# Interface mutations in a minibinder against a CBS domain-containing protein

The target is a CBS domain-containing protein from Bacteria candidate phyla: MREILDIPVGELMSKPVVTVKTETSIEALTEIMAAHDYNAFPVVNDVGVLQGLVTRLDLFKLYLLPYHRFIPALEATWVSSVGAIMSRGVVALYPVEPAIRAMALMVEHRIRTIPVVTDTTAGTVVVGIVTRRDLAAALKP

The starting design is a 65-residue minibinder: QSKKEFVDDIADQFETGVKLAEEAKSEEELYENLEKFLKETYGFDDDEVEDYFDFFLEYFKYIRQ

A model of the two together, with the target as the first chain:
């Protein structure tokens, strides 16, 4: 049990990571989310540098706003991009950091998904994500 | 799954969530009914249920002001 808490997140993280770009349209994001069984997607720039995080709940809320107030025109959702709904200033981890650190950050920041990043000459690029599910699976006997 | 199926699922999750929030007699009942629906119909895990519960809890409180 304690040895599992010391496991580097790089060994626990989900790979390959599916990412989207800040300029990705909501329509394209919907197609990506429909095609992949993930709840959260890192948002990156053209060279893979982390910009933010977008979740199924972010998309859920976006589709519901027009419906909640009146019968919405579906075309209203097509003008928005991932950049408009994504979380910015996200917490990230390096692959060498231990699972216990990921758990601590998830509790402290009330988050369930943390991008895993590495430094390159182009910047700090995304190499994976670590989730509560990944950590829970590692802790099972 | 197709884009249409994904969007239809969102609509169902919303409509059912609103109905459950309106019918629930307590926050606990809302959580239990949402958990059952989301897990059984959509295979949601505990984290996903918690996210949706937090959203519908705000609506539950709003309509009872």
């Amino acid at each position: 049990m304690r040895e599992i808490l010391d496991i580097p997140v790089g060994e626990l993280m989900s790979k390959p990571v599916v990412t989207v770009k800040t300029e990705t349209s909501i329509e394209a994001l919907t197609e990506i989310m429909a095609a992949h069984d993930y709840n959260a997607f890192p948002v990156v720039n053209d060279v893979g540098v982390l910009q933010g995080l977008v979740t199924r709940l972010d998309l859920f809320k976006l589709y519901l706003l027009p419906y909640h107030r009146f019968i919405p025109a579906l075309e209203a959702t097509w003008v928005s991009s991932v950049g408009a709904i994504m979380s910015r200033g996200v917490v990230a981890l390096y692959p060498v950091e231990p699972a216990i650190r990921a758990m601590a950050l998830m509790v402290e920041h009330r988050i369930r998904t943390i991008p895993v990043v590495t430094d390159t000459t182009a910047g700090t690029v995304v190499v994976g994500i670590v989730t509560r599910r990944d950590l829970a699976a590692a802790l099972k006997p | 799954q197709s884009k249409k199926e994904f969007v239809d699922d969102i609509a169902d999750q919303f409509e059912t969530g609103v109905k459950l929030a309106e019918e629930a007699k307590s926050e606990e009942e809302l959580y239990e009914n949402l958990e059952k629906f989301l897990k059984e119909t959509y295979g949601f895990d505990d984290d996903e249920v918690e996210d949706y519960f937090d959203f519908f809890l705000e609506y539950f409180k709003y309509i009872r002001q």

The site centres on target L57, L59, F60, Y63 and L64, a hydrophobic surface covered by binder helices 1 and 3. Target T30, M33 and A34 adjoin it, while target R112 and R132 meet acidic binder residues. All structures and outcomes here are computed, and none comes from an assay. Each variant is made from the best design so far, termed the template, and compared with it.

## The hydrophobic centre and its surroundings

F14V/Y59L replaces F14, which rests on target F60, L64 and Y67, and Y59, which has no consistent target contact. Predicted affinity rises sharply over the starting design. V14 retains target F60 and L64, binder L59 reaches target F70 and I71, and binder I10 gains target L59. The smaller side chains may let the helices seat better, although neither mutation is isolated. This variant becomes the template.

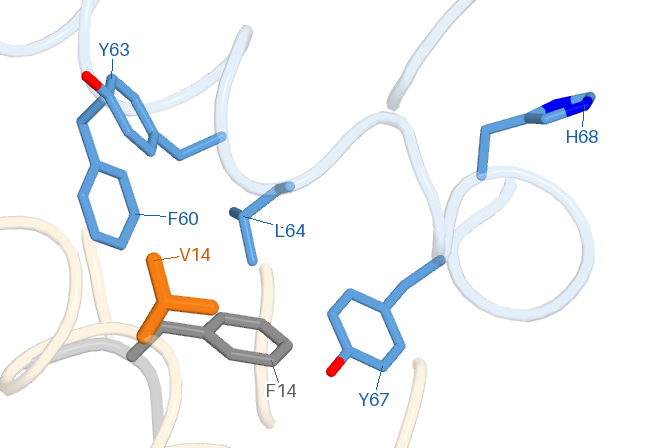
F14V beside target F60, Y63, L64 and Y67, with the old side chain gray, the new one orange and target residues blue. Only one of the repeated predictions is pictured each time, with dashes for its possible hydrogen bonds; the description keeps to bonds found in a majority of the models.

V7F/V14E alters the valines that touch target Y63 (V7) and target F60 and L64 (V14). The pair greatly weakens predicted binding, and no reliable pose emerges. A charge on the hydrophobic surface or crowding at position 7 could be responsible.

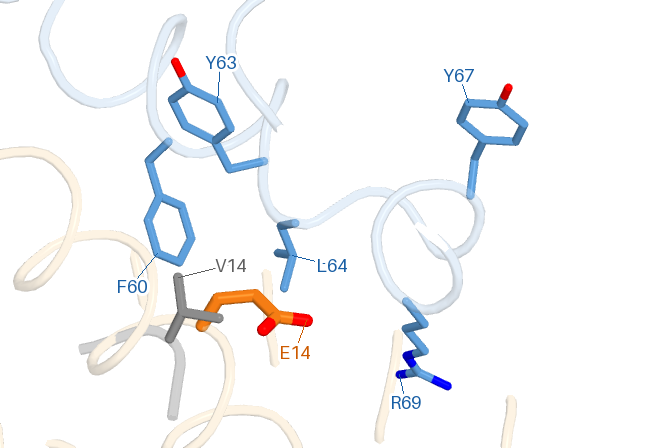
V14E with target F60, Y63, L64, Y67 and R69.

Y52N/F56K replaces two rings that share target F60, with Y52 also touching target L57 and F56 target L64. With these mutations, the complex is expected to be far less stable. Its arrangement is uncertain, but lysine seems a poor match for the nonpolar partners of position 56.

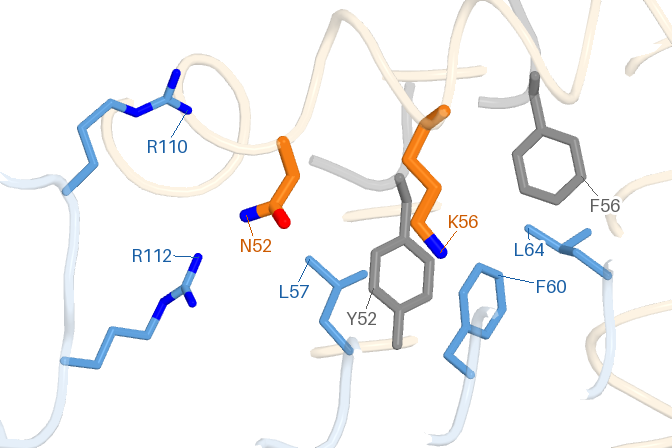
Y52N/F56K, overlaid on the template's pose, near target L57, F60 and L64.

S2F/E48W enlarges two lightly engaged residues: S2 grazes target A34, and E48 grazes target N39 and R112. Carrying both, the binder is predicted to attach much less firmly and cannot be placed reliably. The faint original contacts do not explain so large a loss.

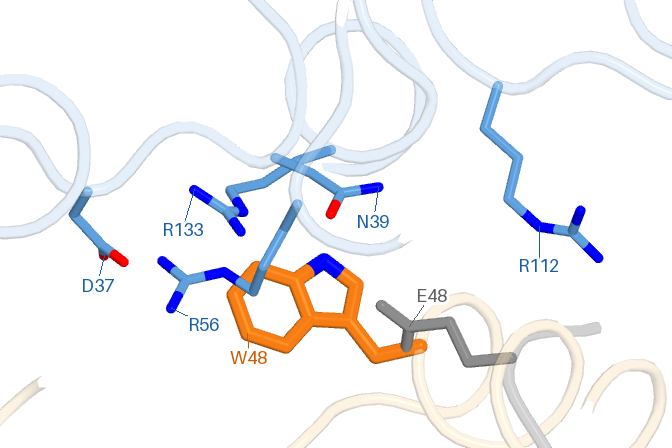
E48W among target D37, N39, R56, R112 and R133.

V14S/Y52L changes two neighbours of target F60, which also touch target L64 and L57, respectively. Computed affinity falls steeply, leaving no well-defined pose. Serine may offer too little nonpolar surface at position 14, though Y52L could contribute.

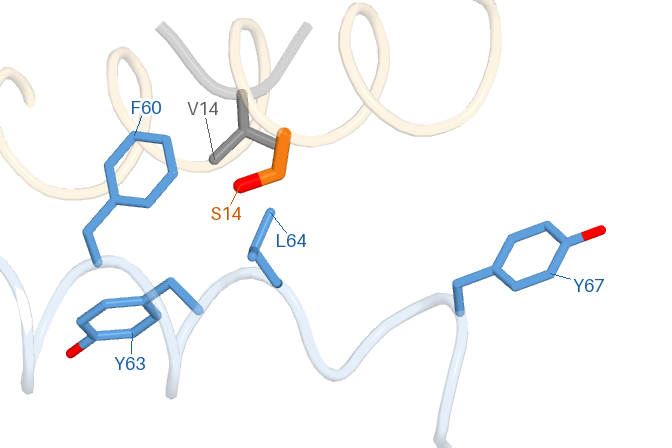
V14S beside target F60, Y63, L64 and Y67.

F6R/E58F replaces F6, seated among target T30, M33, A34 and L59, and E58, which lies against target I71 and P72. The pair severely weakens modelled binding, and the new contacts cannot be assigned. Placing a charge in the largely nonpolar recess around position 6 is a plausible cause.

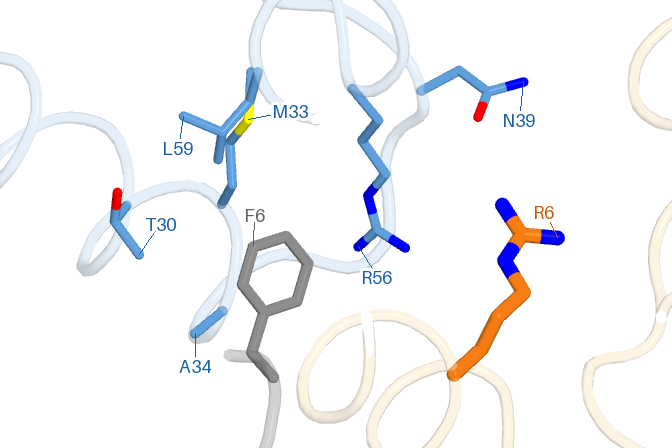
F6R, overlaid on the template's pose, near target T30, M33, A34 and L59.

Y52D/E58L alters the contacts of Y52 with target L57 and F60 and of E58 with target I71 and P72. The resulting complex is predicted to be much less stable, with no dependable geometry. Burying aspartate against leucine and phenylalanine would probably strip away its water without supplying a polar partner.

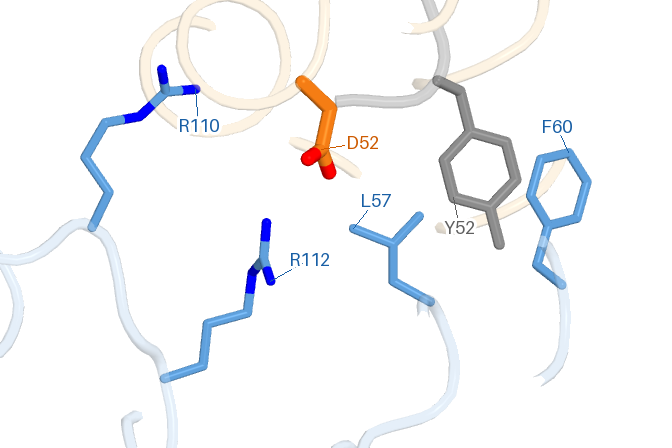
Y52D, overlaid on the template's pose, with target L57, F60, R110 and R112.

## The target loop around F70 and the adjoining helix

E58P/Y62R changes the residues lying on target I71 and P72 (E58) and target F70 (Y62). The binder is expected to attach less firmly. P58 makes no lasting contact, and R62 only brushes target R69 and F70. Proline may disturb helix 3, and the lost aromatic packing may add to the cost.

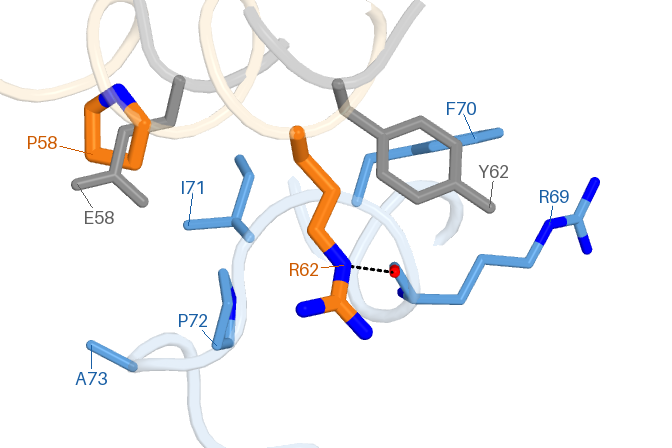
E58P/Y62R alongside target R69, F70, I71 and P72.

S2T/E58A alters S2, at the edge of target A34, and shortens E58 beside target I71 and P72. Predicted affinity stays about level, and the template is retained. T2 still skims target A34, while A58 loses the loop contacts, suggesting that they contribute little in this template.

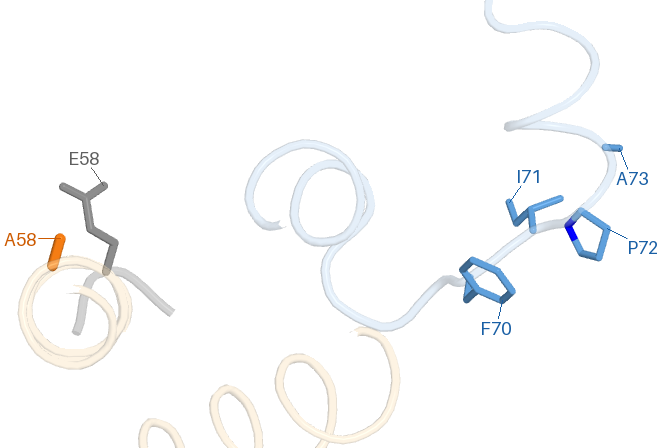
E58A with target F70, I71, P72 and A73.

Y52I/Y62R replaces the tyrosines on target L57 and F60 (Y52) and target F70 (Y62). The pair greatly weakens predicted binding and yields no trustworthy pose. Because Y62R accompanies a milder loss in E58P/Y62R, a poor fit of the branched isoleucine is plausible.

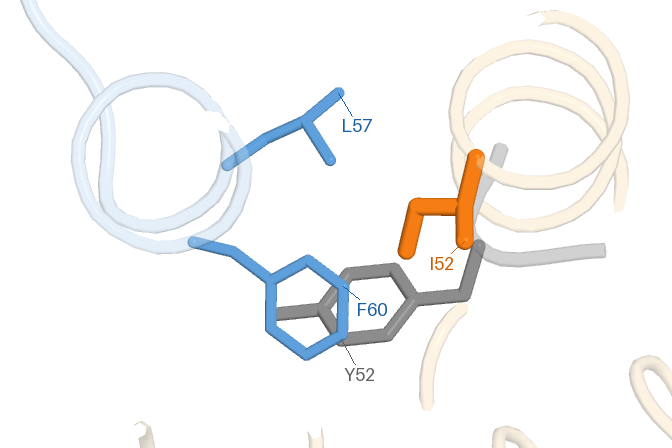
Y52I beside target L57 and F60.

V18Y/Y62S enlarges V18, which touches target Y67, and shrinks Y62 on target F70. With both changes, the modelled complex is less stable. Y18 keeps the same partner, whereas S62 loses touch with the target, making position 62 the likelier source of the loss.

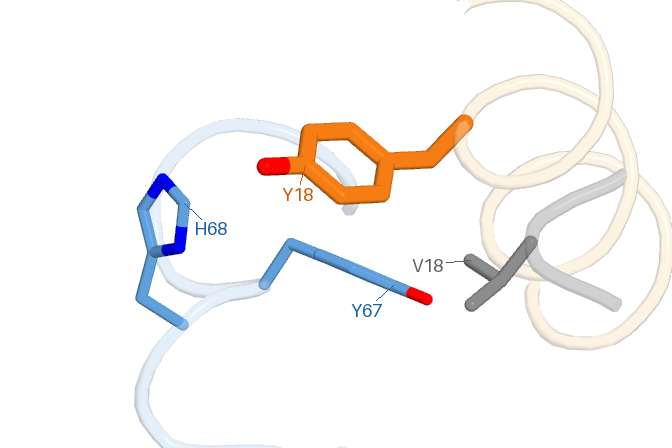
V18Y near target Y67 and H68.

E58D/Y62E again changes the residues covering target F70, I71 and P72. Carrying this pair, the binder is predicted to hold less firmly. D58 only grazes target H68, and E62 stays on target F70. Elsewhere, V14 gains target Y67 and E48 hydrogen-bonds to target N39. These gains apparently fail to offset poorer packing on the loop.

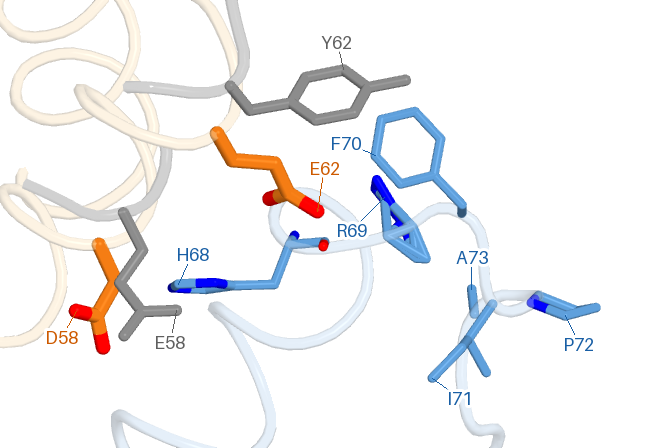
E58D/Y62E with target H68, F70, I71 and P72.

## Around target F60 and the flanking arginines

S2A/F56Y trims S2, in marginal contact with target A34, and adds a hydroxyl to F56, which sits on target F60 and L64. Predicted affinity drops sharply. A2 keeps its faint contact and binder Q13 gains target F60, but Y56 loses target L64. The hydroxyl probably suits this nonpolar site poorly, although it is not tested alone.

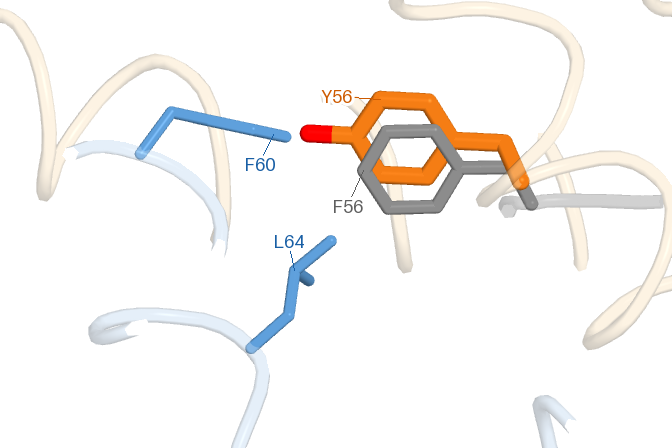
F56Y beside target F60 and L64.

A11K/Y52Q changes A11, which has no regular target partner, and Y52, which touches target L57 and F60. The pair strengthens predicted binding and is carried forward in the new template. K11 lies against target Y63, while Q52 keeps only target F60. Lysine's long chain may add useful packing on the ring, and glutamine may fit where shorter or branched residues do not. Their contributions cannot be separated.

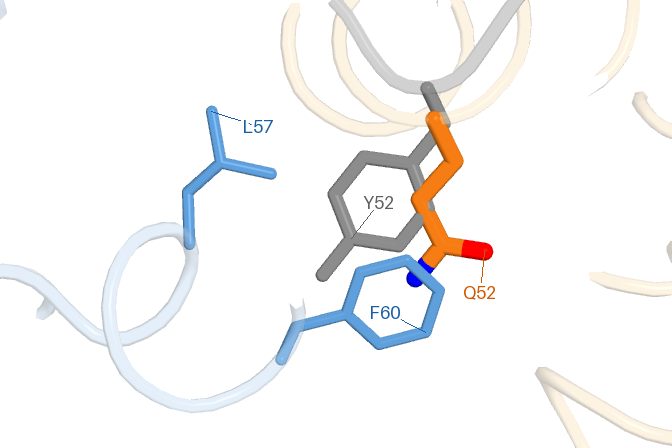
Y52Q beside target L57 and F60.

D51V/L59V replaces D51, which touches target L57 and forms a salt bridge with target R112, and binder L59, which rests on target F70. The complex is expected to be far less stable. V51 keeps the packing without the bridge, V59 merely brushes target H68, and D47 loses its packing on target R112. A new bridge from E48 to that arginine and a contact from F6 to target R56 apparently cannot compensate.

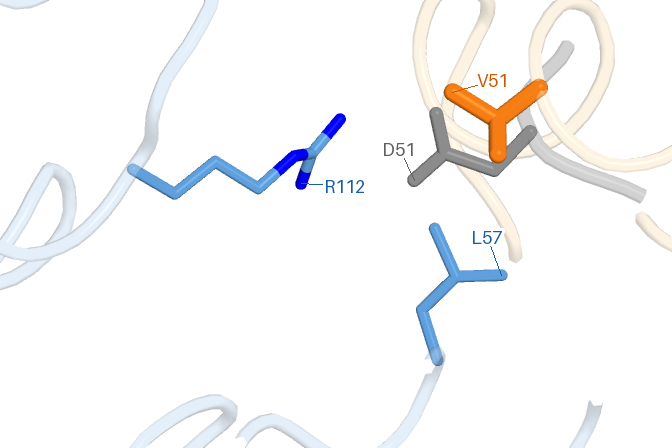
D51V with target L57 and R112.

V14F/E58D restores phenylalanine where V14 touches target F60, Y63, L64 and Y67. It also shortens E58, which meets target I71 and P72 and now hydrogen-bonds to the backbone of target A73. The binder is predicted to attach much less firmly. F14 trades target Y63 and Y67 for H68, D58 disengages, and binder F55 and F56 both lose target L64. Although other contacts form, the larger ring may disrupt the seating of the helices.

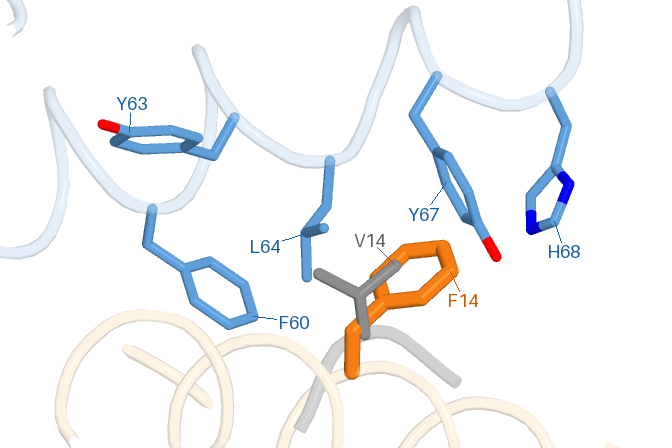
V14F among target F60, Y63, L64, Y67 and H68.

V7W/Q52T changes V7, on target Y63, and Q52, on target F60. Computed affinity falls far below the template's. W7 reaches target I26, T30 and Y63, hydrogen-bonding to T30, while T52 leaves target F60 and hydrogen-bonds to target R56. Amid other gains, binder K3 loses target T30, D51 loses target L57, and D45 loses its bridge to target R112. The new interactions may displace more useful ones.

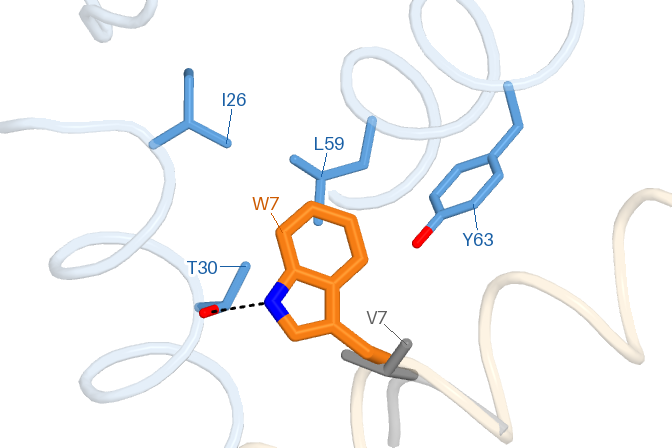
V7W with target I26, T30, L59 and Y63.

D51E/F55N lengthens D51, beside target L57 and R112, and replaces F55, which spans target L57, K61, L64, I71 and L74. The pair weakens predicted binding. E51 preserves both packing and salt bridge, but N55 makes only glancing contacts, and binder D45 and D47 lose target R112. Removal of the broad aromatic surface is the likelier cause.

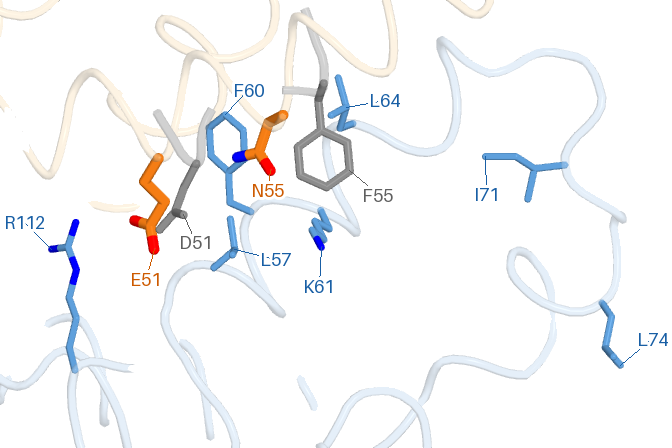
D51E/F55N among target L57, K61, L64, I71, L74 and R112.

F6L/L59F changes F6, on target T30, M33, A34 and L59, and binder L59, on target F70. With these mutations, the modelled complex is much less stable. The pose shifts: L6 retains only target M33 and A34, and F59 meets target L64, Y67 and H68. Target F60 gains partners, but the bridges from D45 to target R112 and from D47 to target R132 break. Redistributing bulk may pull the binder away from these arginines.

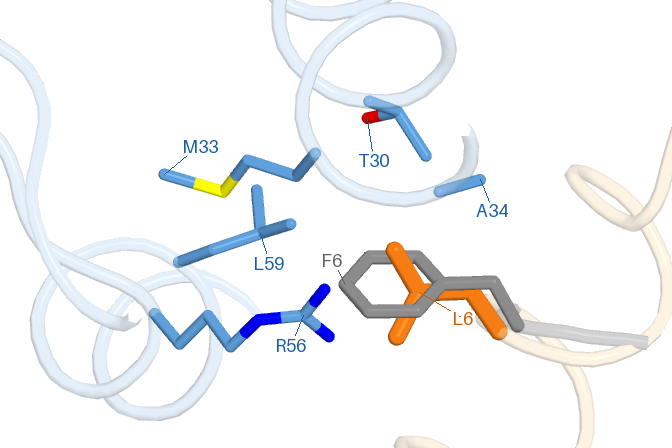
F6L near target T30, M33, A34, R56 and L59.

## The interface as a whole

The best design carries A11K/F14V/Y52Q/Y59L. Its interface is modelled with confidence, and its predicted binding is far stronger than that of the starting design.

Its sequence is: QSKKEFVDDIKDQVETGVKLAEEAKSEEELYENLEKFLKETYGFDDDEVEDQFDFFLELFKYIRQ

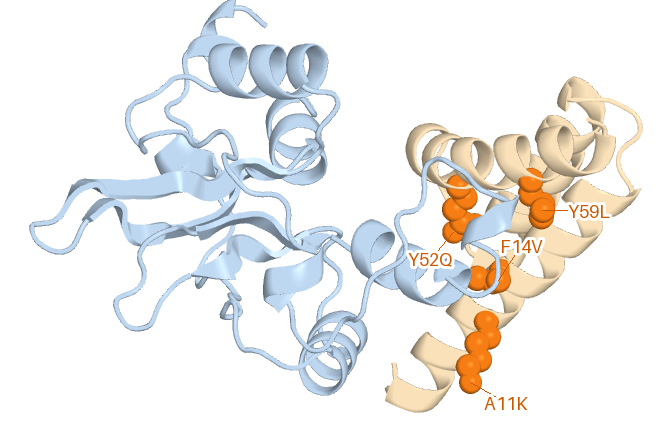
The final complex, with the target pale blue, the binder pale orange and side chains that differ from the start as orange spheres.

The predictions favor closely fitted nonpolar packing bordered by complementary charges, though paired mutations leave individual contributions inferred. On binder helix 1, they favor phenylalanine at 6, compact valines at 7 and 14, and lysine at 11 against target Y63. On helix 3, they favor glutamine at 52 beside target F60, phenylalanines at 55 and 56 around target L64, and leucine at 59 with tyrosine at 62 on target F70. Acidic residues at binder positions 45, 47 and 51 complement target R112 and R132, while positions 2 and 58 appear to tolerate some small side chains.

The predictions disfavor charges at 6, 14 or 56, large rings at 7, 14 or 59, a hydroxyl on the ring at 56, and loss of the rings at 55 or 62. They also disfavor added contacts that come at the expense of the central packing or the salt bridges beside it.